Interviewer: What is the target?

Designer: A Legionella protein containing an organic solvent tolerance-like N-terminal domain; our sequence may be just one domain of it.

Interviewer: The target sequence is MHVTADSANLNQLNHKGTYTGNVEFVQGTTNLHANDAVTQGNAKNQLTLAIANGSKGKQAHYWTQTDPSKPMFHAYADSIRYYPLRHLIELIGNARIEQGSNSLSAAKITYDTLKHHVVSQGDKKSRTVIILYPEKKSL
The starting design, a 63-residue minibinder, is SDDDDDDEEEAAAQLESIRYLLSKYGAKVRFRRTIDENGRIMYVYELDNDDDDDDNKFEFEFL

The predicted pose of the binder on its target:
């Protein structure tokens, strides 16, 4: 697990990290970029929560390999909450997920990384929108 | 038209998870077929929010 940022404050007593500026998280094939982030661990030094926030004009960005035979899964939102032990990601505000050319956008998206289930939620100004491209055999 | 039929057949094969969406959310689904900036055909589905209910949630299997 690697985390880099312009500045960081790590508290060993409560297992909390606060990261500011150009936050980059890498673990295996999972990547997270944000403007700032907060991490919470448990007594076993396992990450239980990461909250990643974008900045104006640049959303928080999560991406990972879901299947070796598929393109990387990409997720974007104003704020991303990652619960690795629960296999859960919450995408809050102007949320969008993509894999290959296909995408889904909504005000909020919840994604189960183990079962690959998606729950979207619209609001008054943002409907759930799904965009699909016909597959070409040449790819 | 042969080109449209081929593209529609491939889209229908990719839409199996979305066929469930269309059958479950029927009247809330708006569909359009359009062309992106690179000339690729894309299918756009918009799901209307329910005006009378707080339930604006839609469930899908993975894309």
């Amino acid at each position: 697990m690697h985390v880099t940022a312009d500045s960081a404050n790590l508290n060993q007593l409560n297992h909390k990290g606060t990261y500011t500026g150009n936050v980059e998280f890498v673990q295996g094939t999972t990547n997270l970029h944000a403007n700032d982030a907060v991490t919470q661990g448990n007594a076993k030094n396992q990450l239980t929560l990461a909250i990643a926030n974008g900045s104006k004009g640049k959303q928080a960005h999560y991406w990972t390999q879901t299947d070796p035979s598929k393109p990387m899964f990409h997720a974007y939102a104003d704020s991303i909450r990652y619960y690795p032990l629960r296999h859960l990601i919450e995408l809050i505000g102007n949320a969008r997920i993509e894999q290959g050319s296909n995408s889904l956008s909504a005000a909020k998206i919840t994604y189960d990384t183990l079962k690959h289930h998606v729950v979207s939620q619209g609001d008054k100004k943002s409907r759930t929108v799904i965009i699909l491209y016909p597959e070409k055999k040449s790819l | 038209s042969d080109d449209d039929d081929d593209d529609e057949e491939e889209a229908a094969a990719q839409l199996e998870s979305i066929r469930y969406l269309l059958s479950k959310y029927g009247a809330k689904v708006r569909f359009r077929r359009t062309i992106d900036e690179n000339g690729r055909i894309m299918y756009v589905y918009e799901l209307d929010n329910d005006d009378d209910d707080d339930d604006n949630k839609f469930e899908f299997e993975f894309l």
Where does it sit?

Designer: Along two exposed target strands. The binder's second strand pairs with the target's Thr128 to Leu132, and its third with His116 to Gly122. Its side chains cover hydrophobic target residues, including Leu104, Val118, Ile130 and Leu132. All structures and binding outcomes here are computed, not measured.

Interviewer: The binder's Asn56, in a loop, makes a backbone hydrogen bond with the target's Gly122. Is Asn56Tyr predicted to gain affinity?

Designer: No, predicted affinity falls, and the starting design remains the baseline. The variant has no reliable pose. Perhaps this loop needs a backbone shape that asparagine adopts more readily.

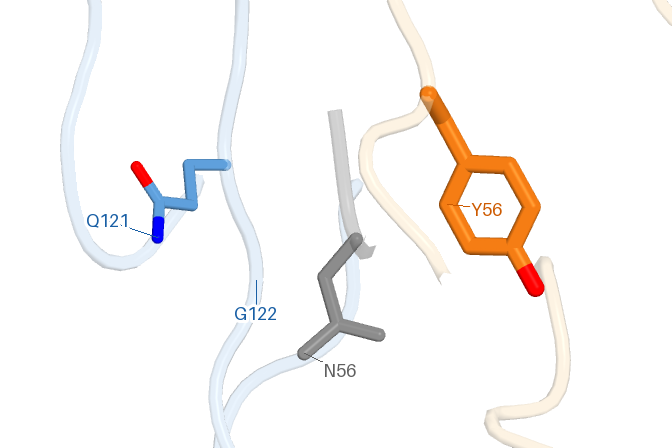
Asn56Tyr, laid onto the earlier pose, near the target's Gln121 and Gly122, with the old side chain gray, the new one orange and target residues blue. Dashes in these pictures mark polar contacts in a single prediction; a bond that most other predictions lack is treated as absent in the text.

Interviewer: The binder's Tyr45 pairs with the target's Ile130 and touches Leu132, while its Lys57 lies against Val119 and Gln121. If built, would Tyr45Phe + Lys57Arg beat the baseline?

Designer: Most likely, yes, by a large predicted margin, so it becomes the baseline. Phe45 adds side-chain contact with the target's Ile130, Arg57 keeps lysine's partners, and the binder's Phe62 now reaches the target's Tyr111 and Leu132. Shedding a hydroxyl may suit this greasy patch, but neither edit can take sole credit.

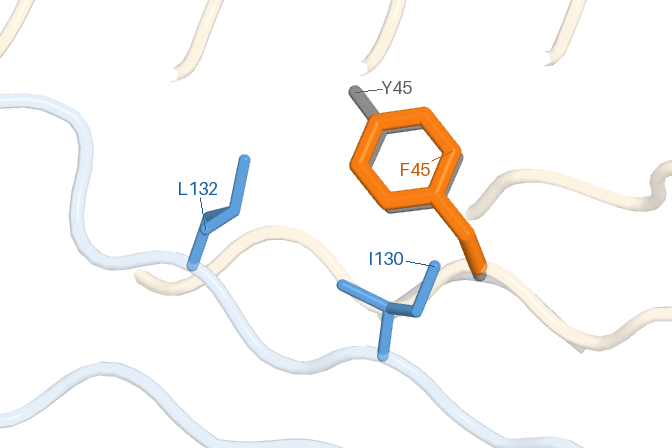
Tyr45Phe beside the target's Ile130 and Leu132.

Interviewer: In this baseline, the binder's Leu15, between two helices, has no consistent target contact. Does Leu15Tyr push predicted affinity up or down?

Designer: Up, and this design becomes the baseline, carrying all three edits. Tyr15 rests on the target's Leu132 and hydrogen-bonds to the Tyr133 backbone, while the binder's Tyr43 also gains Leu132. Tyrosine probably fits because it offers both a ring for packing and a polar tip.

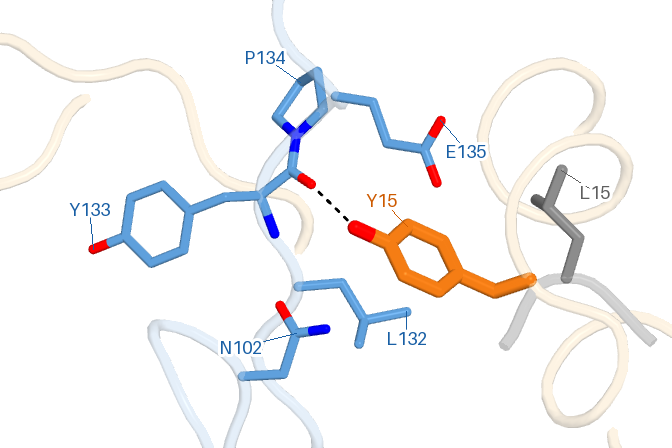
Leu15Tyr with the target's Asn102 and Leu132 through Glu135.

Interviewer: The binder's Met42, on the second strand, lies across the target's Ile131 and Tyr133. Tighter or looser after Met42Phe?

Designer: Looser, by prediction. Phe42 touches the same pair, but the binder's Gln14 and Tyr15 lose their hydrogen bonds to the target's backbone. A rigid ring may shift that end of the interface.

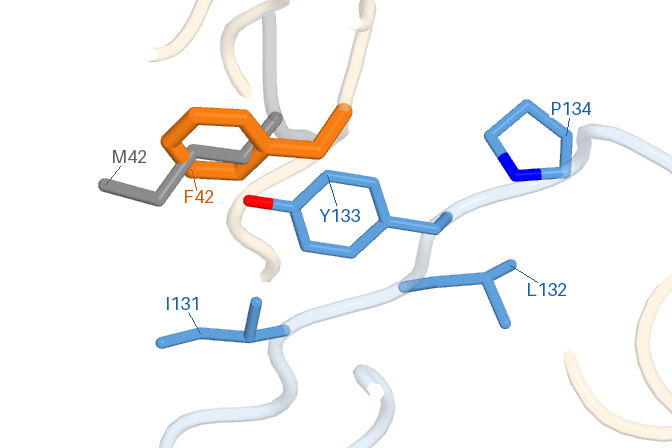
Met42Phe beside the target's Ile131 through Pro134.

Interviewer: Further along, the binder's Leu47 pairs with and leans on the target's Thr128. Does Met42Phe + Leu47Phe disrupt association?

Designer: Yes, predicted association is much weaker. Phe47 reaches the target's Ile130, but the binder's Tyr15 and Ile18 come off Leu132. Since Met42Phe alone costs less, the second ring seems to add to the damage.

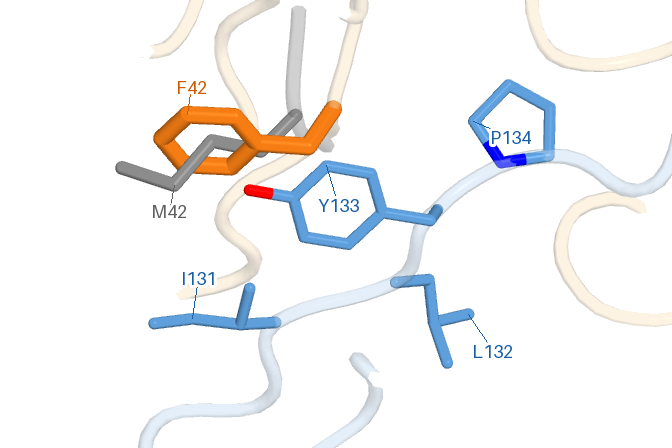
Met42Phe, from the paired edit, beside the target's Ile131 through Pro134.

Interviewer: The binder's Tyr43 pairs with the target's Leu132 and touches both it and Pro134. Does Tyr43Phe gain affinity?

Designer: No, predicted affinity drops sharply. Phe43 keeps the backbone pairing and Pro134 but loses side-chain contact with Leu132, and the binder's Tyr15 loses both its contacts. The hydroxyl may help organize this cluster, though it shows no bond to the target.

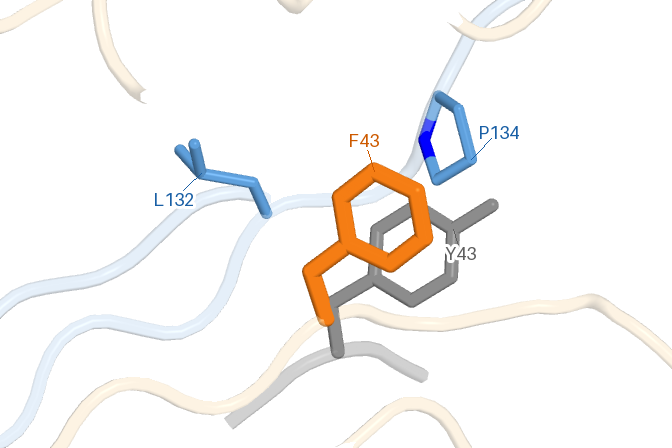
Tyr43Phe with the target's Leu132 and Pro134.

Interviewer: On the same strand, the binder's Glu46 sits against the target's Val129. Would a Glu46Tyr design outdo the baseline?

Designer: Probably not; it is predicted to fall far short. Tyr46 still touches Val129, but the binder's Tyr43 slips off the target's Leu132 and its Asn49 loses a hydrogen bond. Added bulk or lost charge could be unsettling the strand.

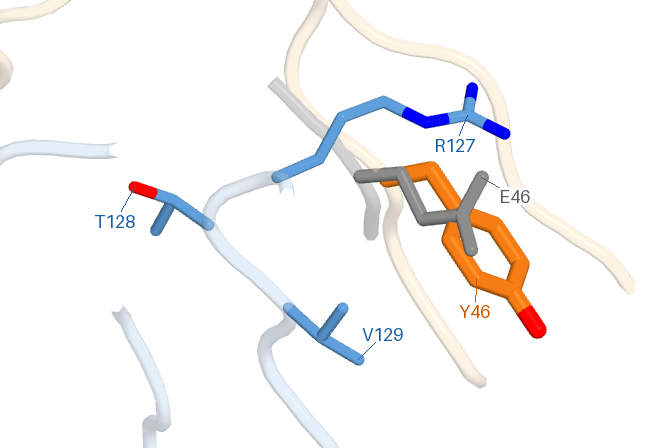
Glu46Tyr beside the target's Arg127, Thr128 and Val129.

Interviewer: The binder's Asp52, in an acidic loop, only grazes the target's Lys124. Which way does Asp52Ser move affinity?

Designer: Down, steeply, in the prediction. Ser52 has no lasting target contact, and the contacts don't explain so large a loss. Loop shape or longer-range charge attraction might matter.

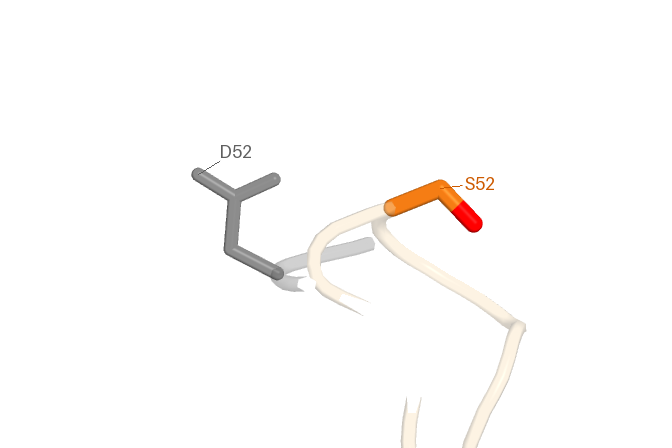
Asp52Ser, with the old binder laid onto the new pose and no target residue close enough to draw.

Interviewer: Next door, the binder's Asp53 has no regular target partner. Tighter or looser with Asp53Glu?

Designer: Neither, really; predicted binding is about level, and the baseline stays. Glu53 also stays clear of the target and keeps the charge, which probably explains the tolerance.

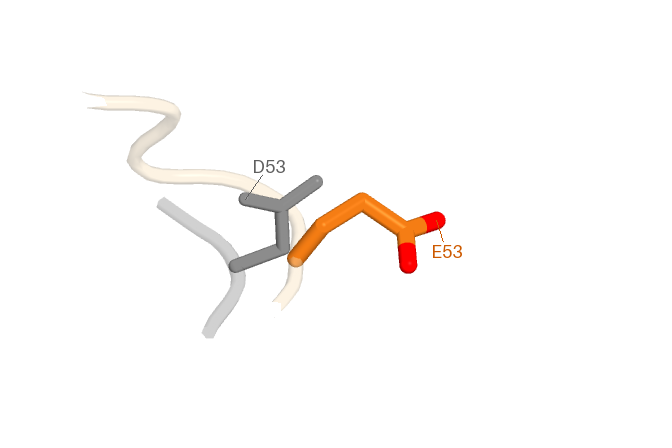
Asp53Glu, with no target residue close enough to draw.

Interviewer: The binder's Gln14, in the first helix, hydrogen-bonds to the target's Glu135 backbone, and its Met42 covers Ile131 and Tyr133. Does Gln14Phe + Met42Leu disturb association?

Designer: Yes, severely, according to the prediction. Phe14 spreads over the target's Leu132 through Pro134 without that hydrogen bond, and Leu42 lets go of Ile131. The binder's Tyr15 and Ile18 leave Leu132, perhaps displaced by the new ring, though either edit could be responsible.

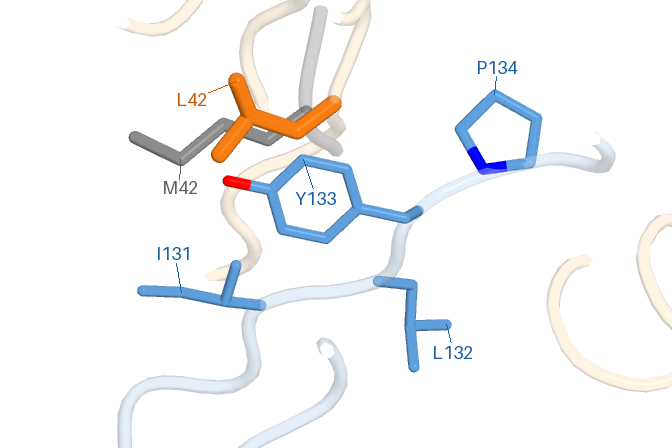
Met42Leu beside the target's Ile131 through Pro134.

Interviewer: The binder's terminal Leu63 nestles among the target's Phe73, Ile97, Glu98, Gln99 and Asn102, with backbone bonds to Lys70 and His116. Tyr43, again, touches the target's Leu132 and Pro134. Is Tyr43Phe + Leu63Pro an affinity gain?

Designer: No, a large predicted loss. Pro63 trades all those partners for Leu132, and Phe43 again loses its packing there. Proline probably suits this pocket poorly, but Tyr43Phe is very costly alone, so proline's share is unclear.

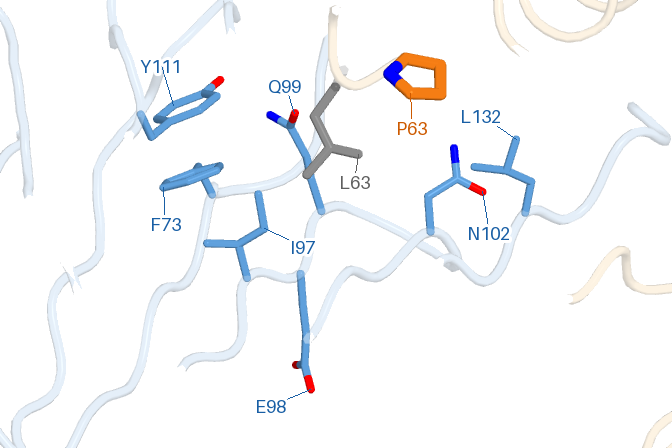
Leu63Pro with target residues including Phe73, Ile97, Gln99 and Leu132.

Interviewer: The binder's Glu61, on the third strand, touches the target's His116, and its Glu46 touches Val129. Would Glu46Tyr + Glu61Ile beat the baseline?

Designer: Probably not; predicted binding is weaker. Tyr46 stays on Val129 and Ile61 adds the target's His117, but the binder's Gln14 and Tyr15 lose their hydrogen bonds. The loss is smaller than with Glu46Tyr alone, so strand-friendly isoleucine may partly compensate.

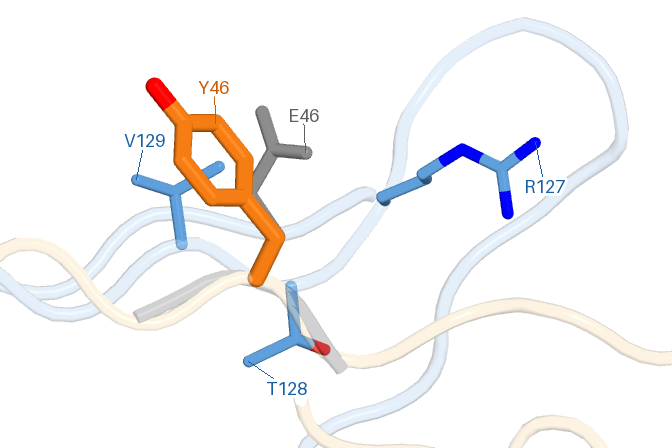
Glu46Tyr, from the paired edit, beside the target's Arg127 through Val129.

Interviewer: The binder's Phe60 pairs with the target's Val118 and sits among Leu104, Val118 and Ile130, while its Asn56 holds Gly122. Does Asn56Ser + Phe60Met send affinity up or down?

Designer: Far down, as modelled, with no trustworthy pose. Methionine may fill the hydrophobic patch less well, or the loop may miss its asparagine; the pair can't tell us which.

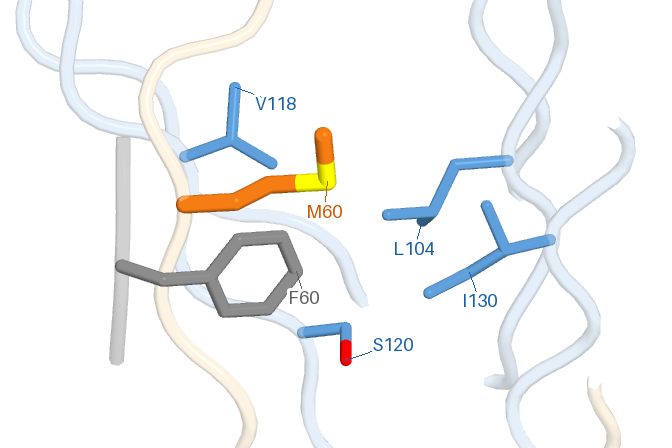
Phe60Met with the target's Leu104, Val118, Ser120 and Ile130.

Interviewer: The binder's loop residue Asn49 hydrogen-bonds to the target's Asp123 backbone. Tighter or looser after Asn49Tyr?

Designer: Neither; predicted binding is much the same, so the edit isn't kept. Tyr49 lies along the target's Gly122 through Lys124 and Arg127, but the hydrogen bond goes, as does the salt bridge from the binder's Asp48 to Arg127. Gains and losses seem to cancel.

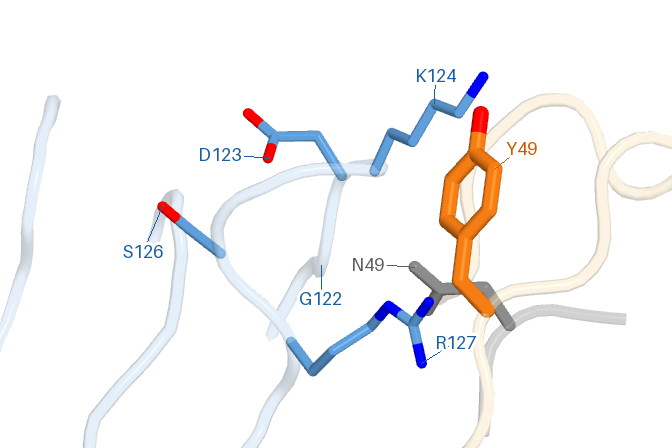
Asn49Tyr with the target's Gly122, Asp123, Lys124, Ser126 and Arg127.

Interviewer: Back to the binder's Phe60, amid the target's Leu104, Val118 and Ile130. Does Phe60Ala disrupt association?

Designer: Yes, predicted association suffers greatly, and no dependable pose emerges. A methyl group likely leaves a hole where the ring bridges the two target strands.

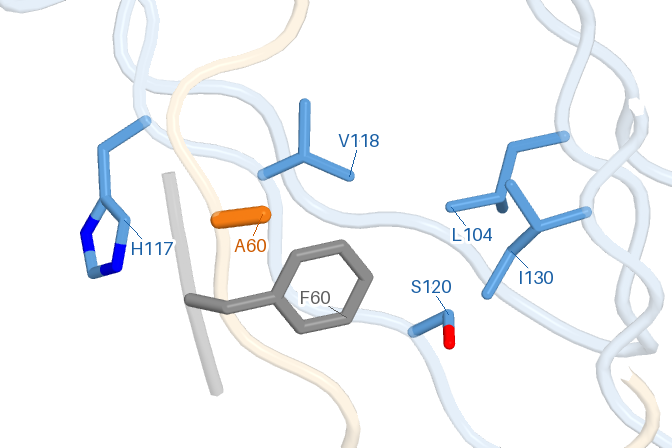
Phe60Ala with target residues including Leu104, Val118 and Ile130.

Interviewer: The binder's Phe62 touches the target's Ser103, Leu104, Ile130 and Leu132, with backbone bonds to Tyr111 and His116. Its Leu47 rests on Thr128. Does Leu47Phe + Phe62Trp gain affinity?

Designer: No, computed affinity is much lower. Phe47 adds the target's Ile130, while Trp62 leaves Ile130 and Leu132 for Phe73, Ile97 and Gln99. The binder's Leu63 loses Phe73 and Ile97, so tryptophan may crowd out its neighbor, though Leu47Phe is also suspect.

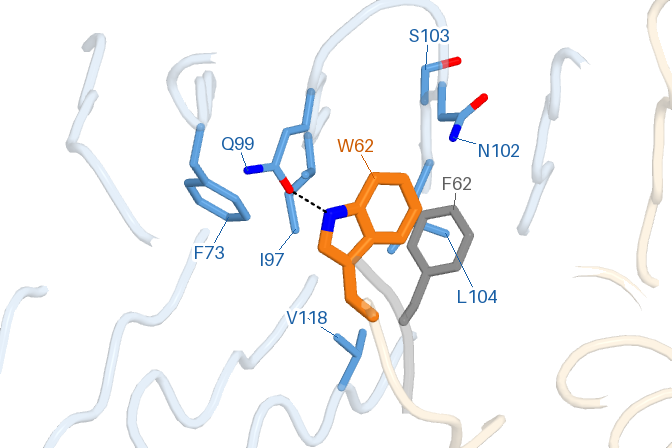
Phe62Trp with target residues including Phe73, Ile97, Gln99 and Leu104.

Interviewer: The binder's Arg57 lies on the target's Val119 and Gln121, and its Leu47 on Thr128. Would Leu47Tyr + Arg57Tyr outperform the baseline?

Designer: Probably not; it trails badly in the prediction. Tyr47 keeps only its backbone bond, Tyr57 keeps only Val119, and the binder's distant Tyr15 leaves the target's Leu132. The rings may fit these strand positions poorly, but their effects can't be separated.

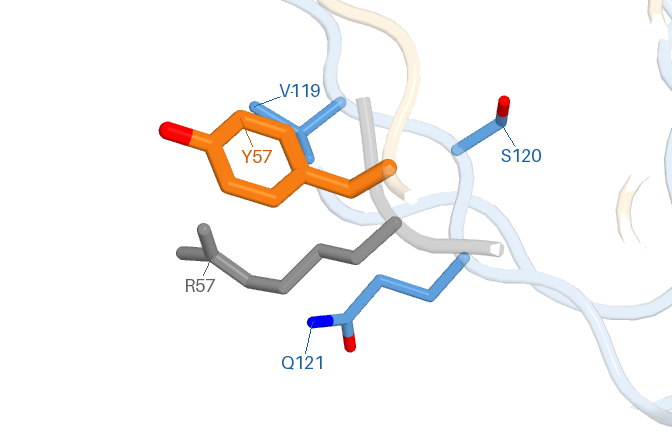
Arg57Tyr beside the target's Val119, Ser120 and Gln121.

Interviewer: The binder's Ile41 and Tyr43 both touch the target's Pro134, and Tyr43 also meets Leu132. Up or down with Ile41Met + Tyr43Arg?

Designer: Predicted affinity goes down. Met41 keeps Pro134, but Arg43 retains only backbone pairing, and the binder's Tyr15 loses its hold. Arginine probably covers this nonpolar surface poorly, though it isn't tried alone.

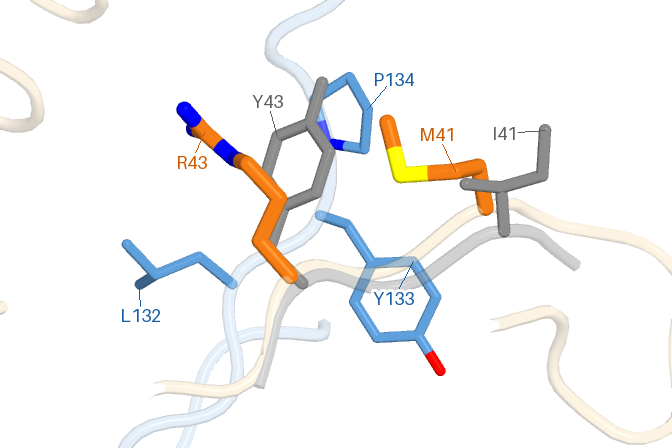
Tyr43Arg + Ile41Met beside the target's Leu132, Tyr133 and Pro134.

Interviewer: And Tyr43Ile, replacing that same binder ring on the target's Leu132 and Pro134: tighter or looser?

Designer: Much looser, the prediction says. Ile43 keeps the pairing and Pro134, but it, Tyr15 and Ile18 all lose packing on the target's Leu132. Every replacement at this position loses that side-chain contact, suggesting that hydrophobicity alone isn't enough.

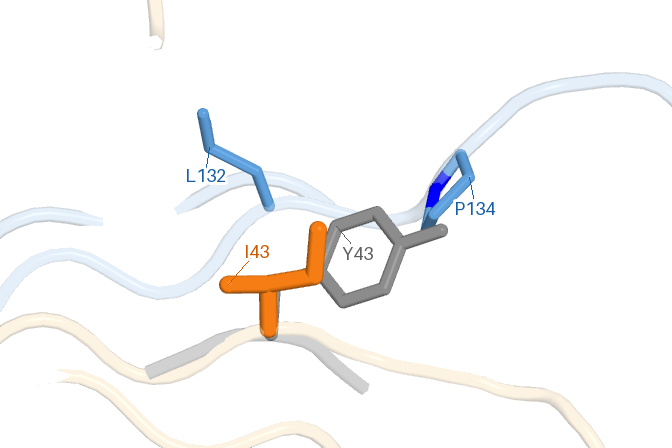
Tyr43Ile with the target's Leu132 and Pro134.

Interviewer: Which design comes out best overall?

Designer: The one with Leu15Tyr + Tyr45Phe + Lys57Arg, predicted to bind far better than the start, with a confidently modelled interface. Its sequence is SDDDDDDEEEAAAQYESIRYLLSKYGAKVRFRRTIDENGRIMYVFELDNDDDDDDNRFEFEFL

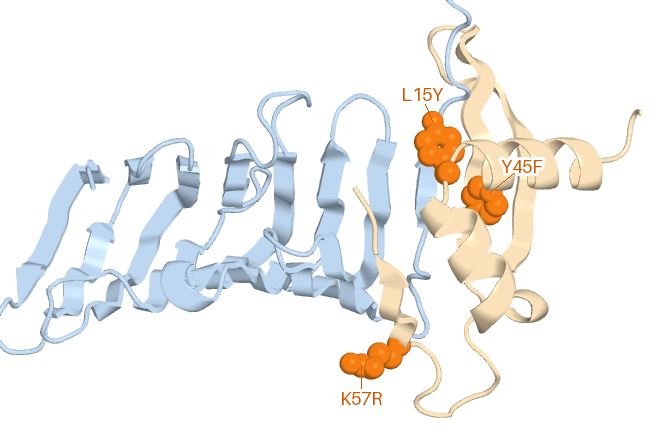
The final complex, with the target pale blue, the binder pale orange and side chains that differ from the start as orange spheres.

Interviewer: So what does this target want from a binder?

Designer: The predictions favor backbone pairing along both exposed target strands, through binder positions 43, 45 and 47 on one side and 56, 58, 60 and 62 on the other. Between them, they favor well-fitted hydrophobic side chains: Phe60 on the target's Leu104, Val118 and Ile130, Phe62 beside it, and Leu63 by the target's Phe73 and Ile97. Around the target's Leu132, they favor the binder's Tyr15, Ile18, Tyr43 and Phe45, with Tyr15 and Gln14 hydrogen-bonding to the target's backbone. Phe45 and Arg57 are supported only as a pair.

They also favor keeping the binder's flexible Met42, its Asn56 and its acidic Asp52, while positions 49 and 53 tolerate the edits tried. Avoid shrinking Phe60, replacing Tyr43, or putting rings at binder positions 42, 46 and 47. Extra local contact repeatedly comes with lost packing or hydrogen bonds around the target's Leu132, and those designs are predicted to bind more weakly.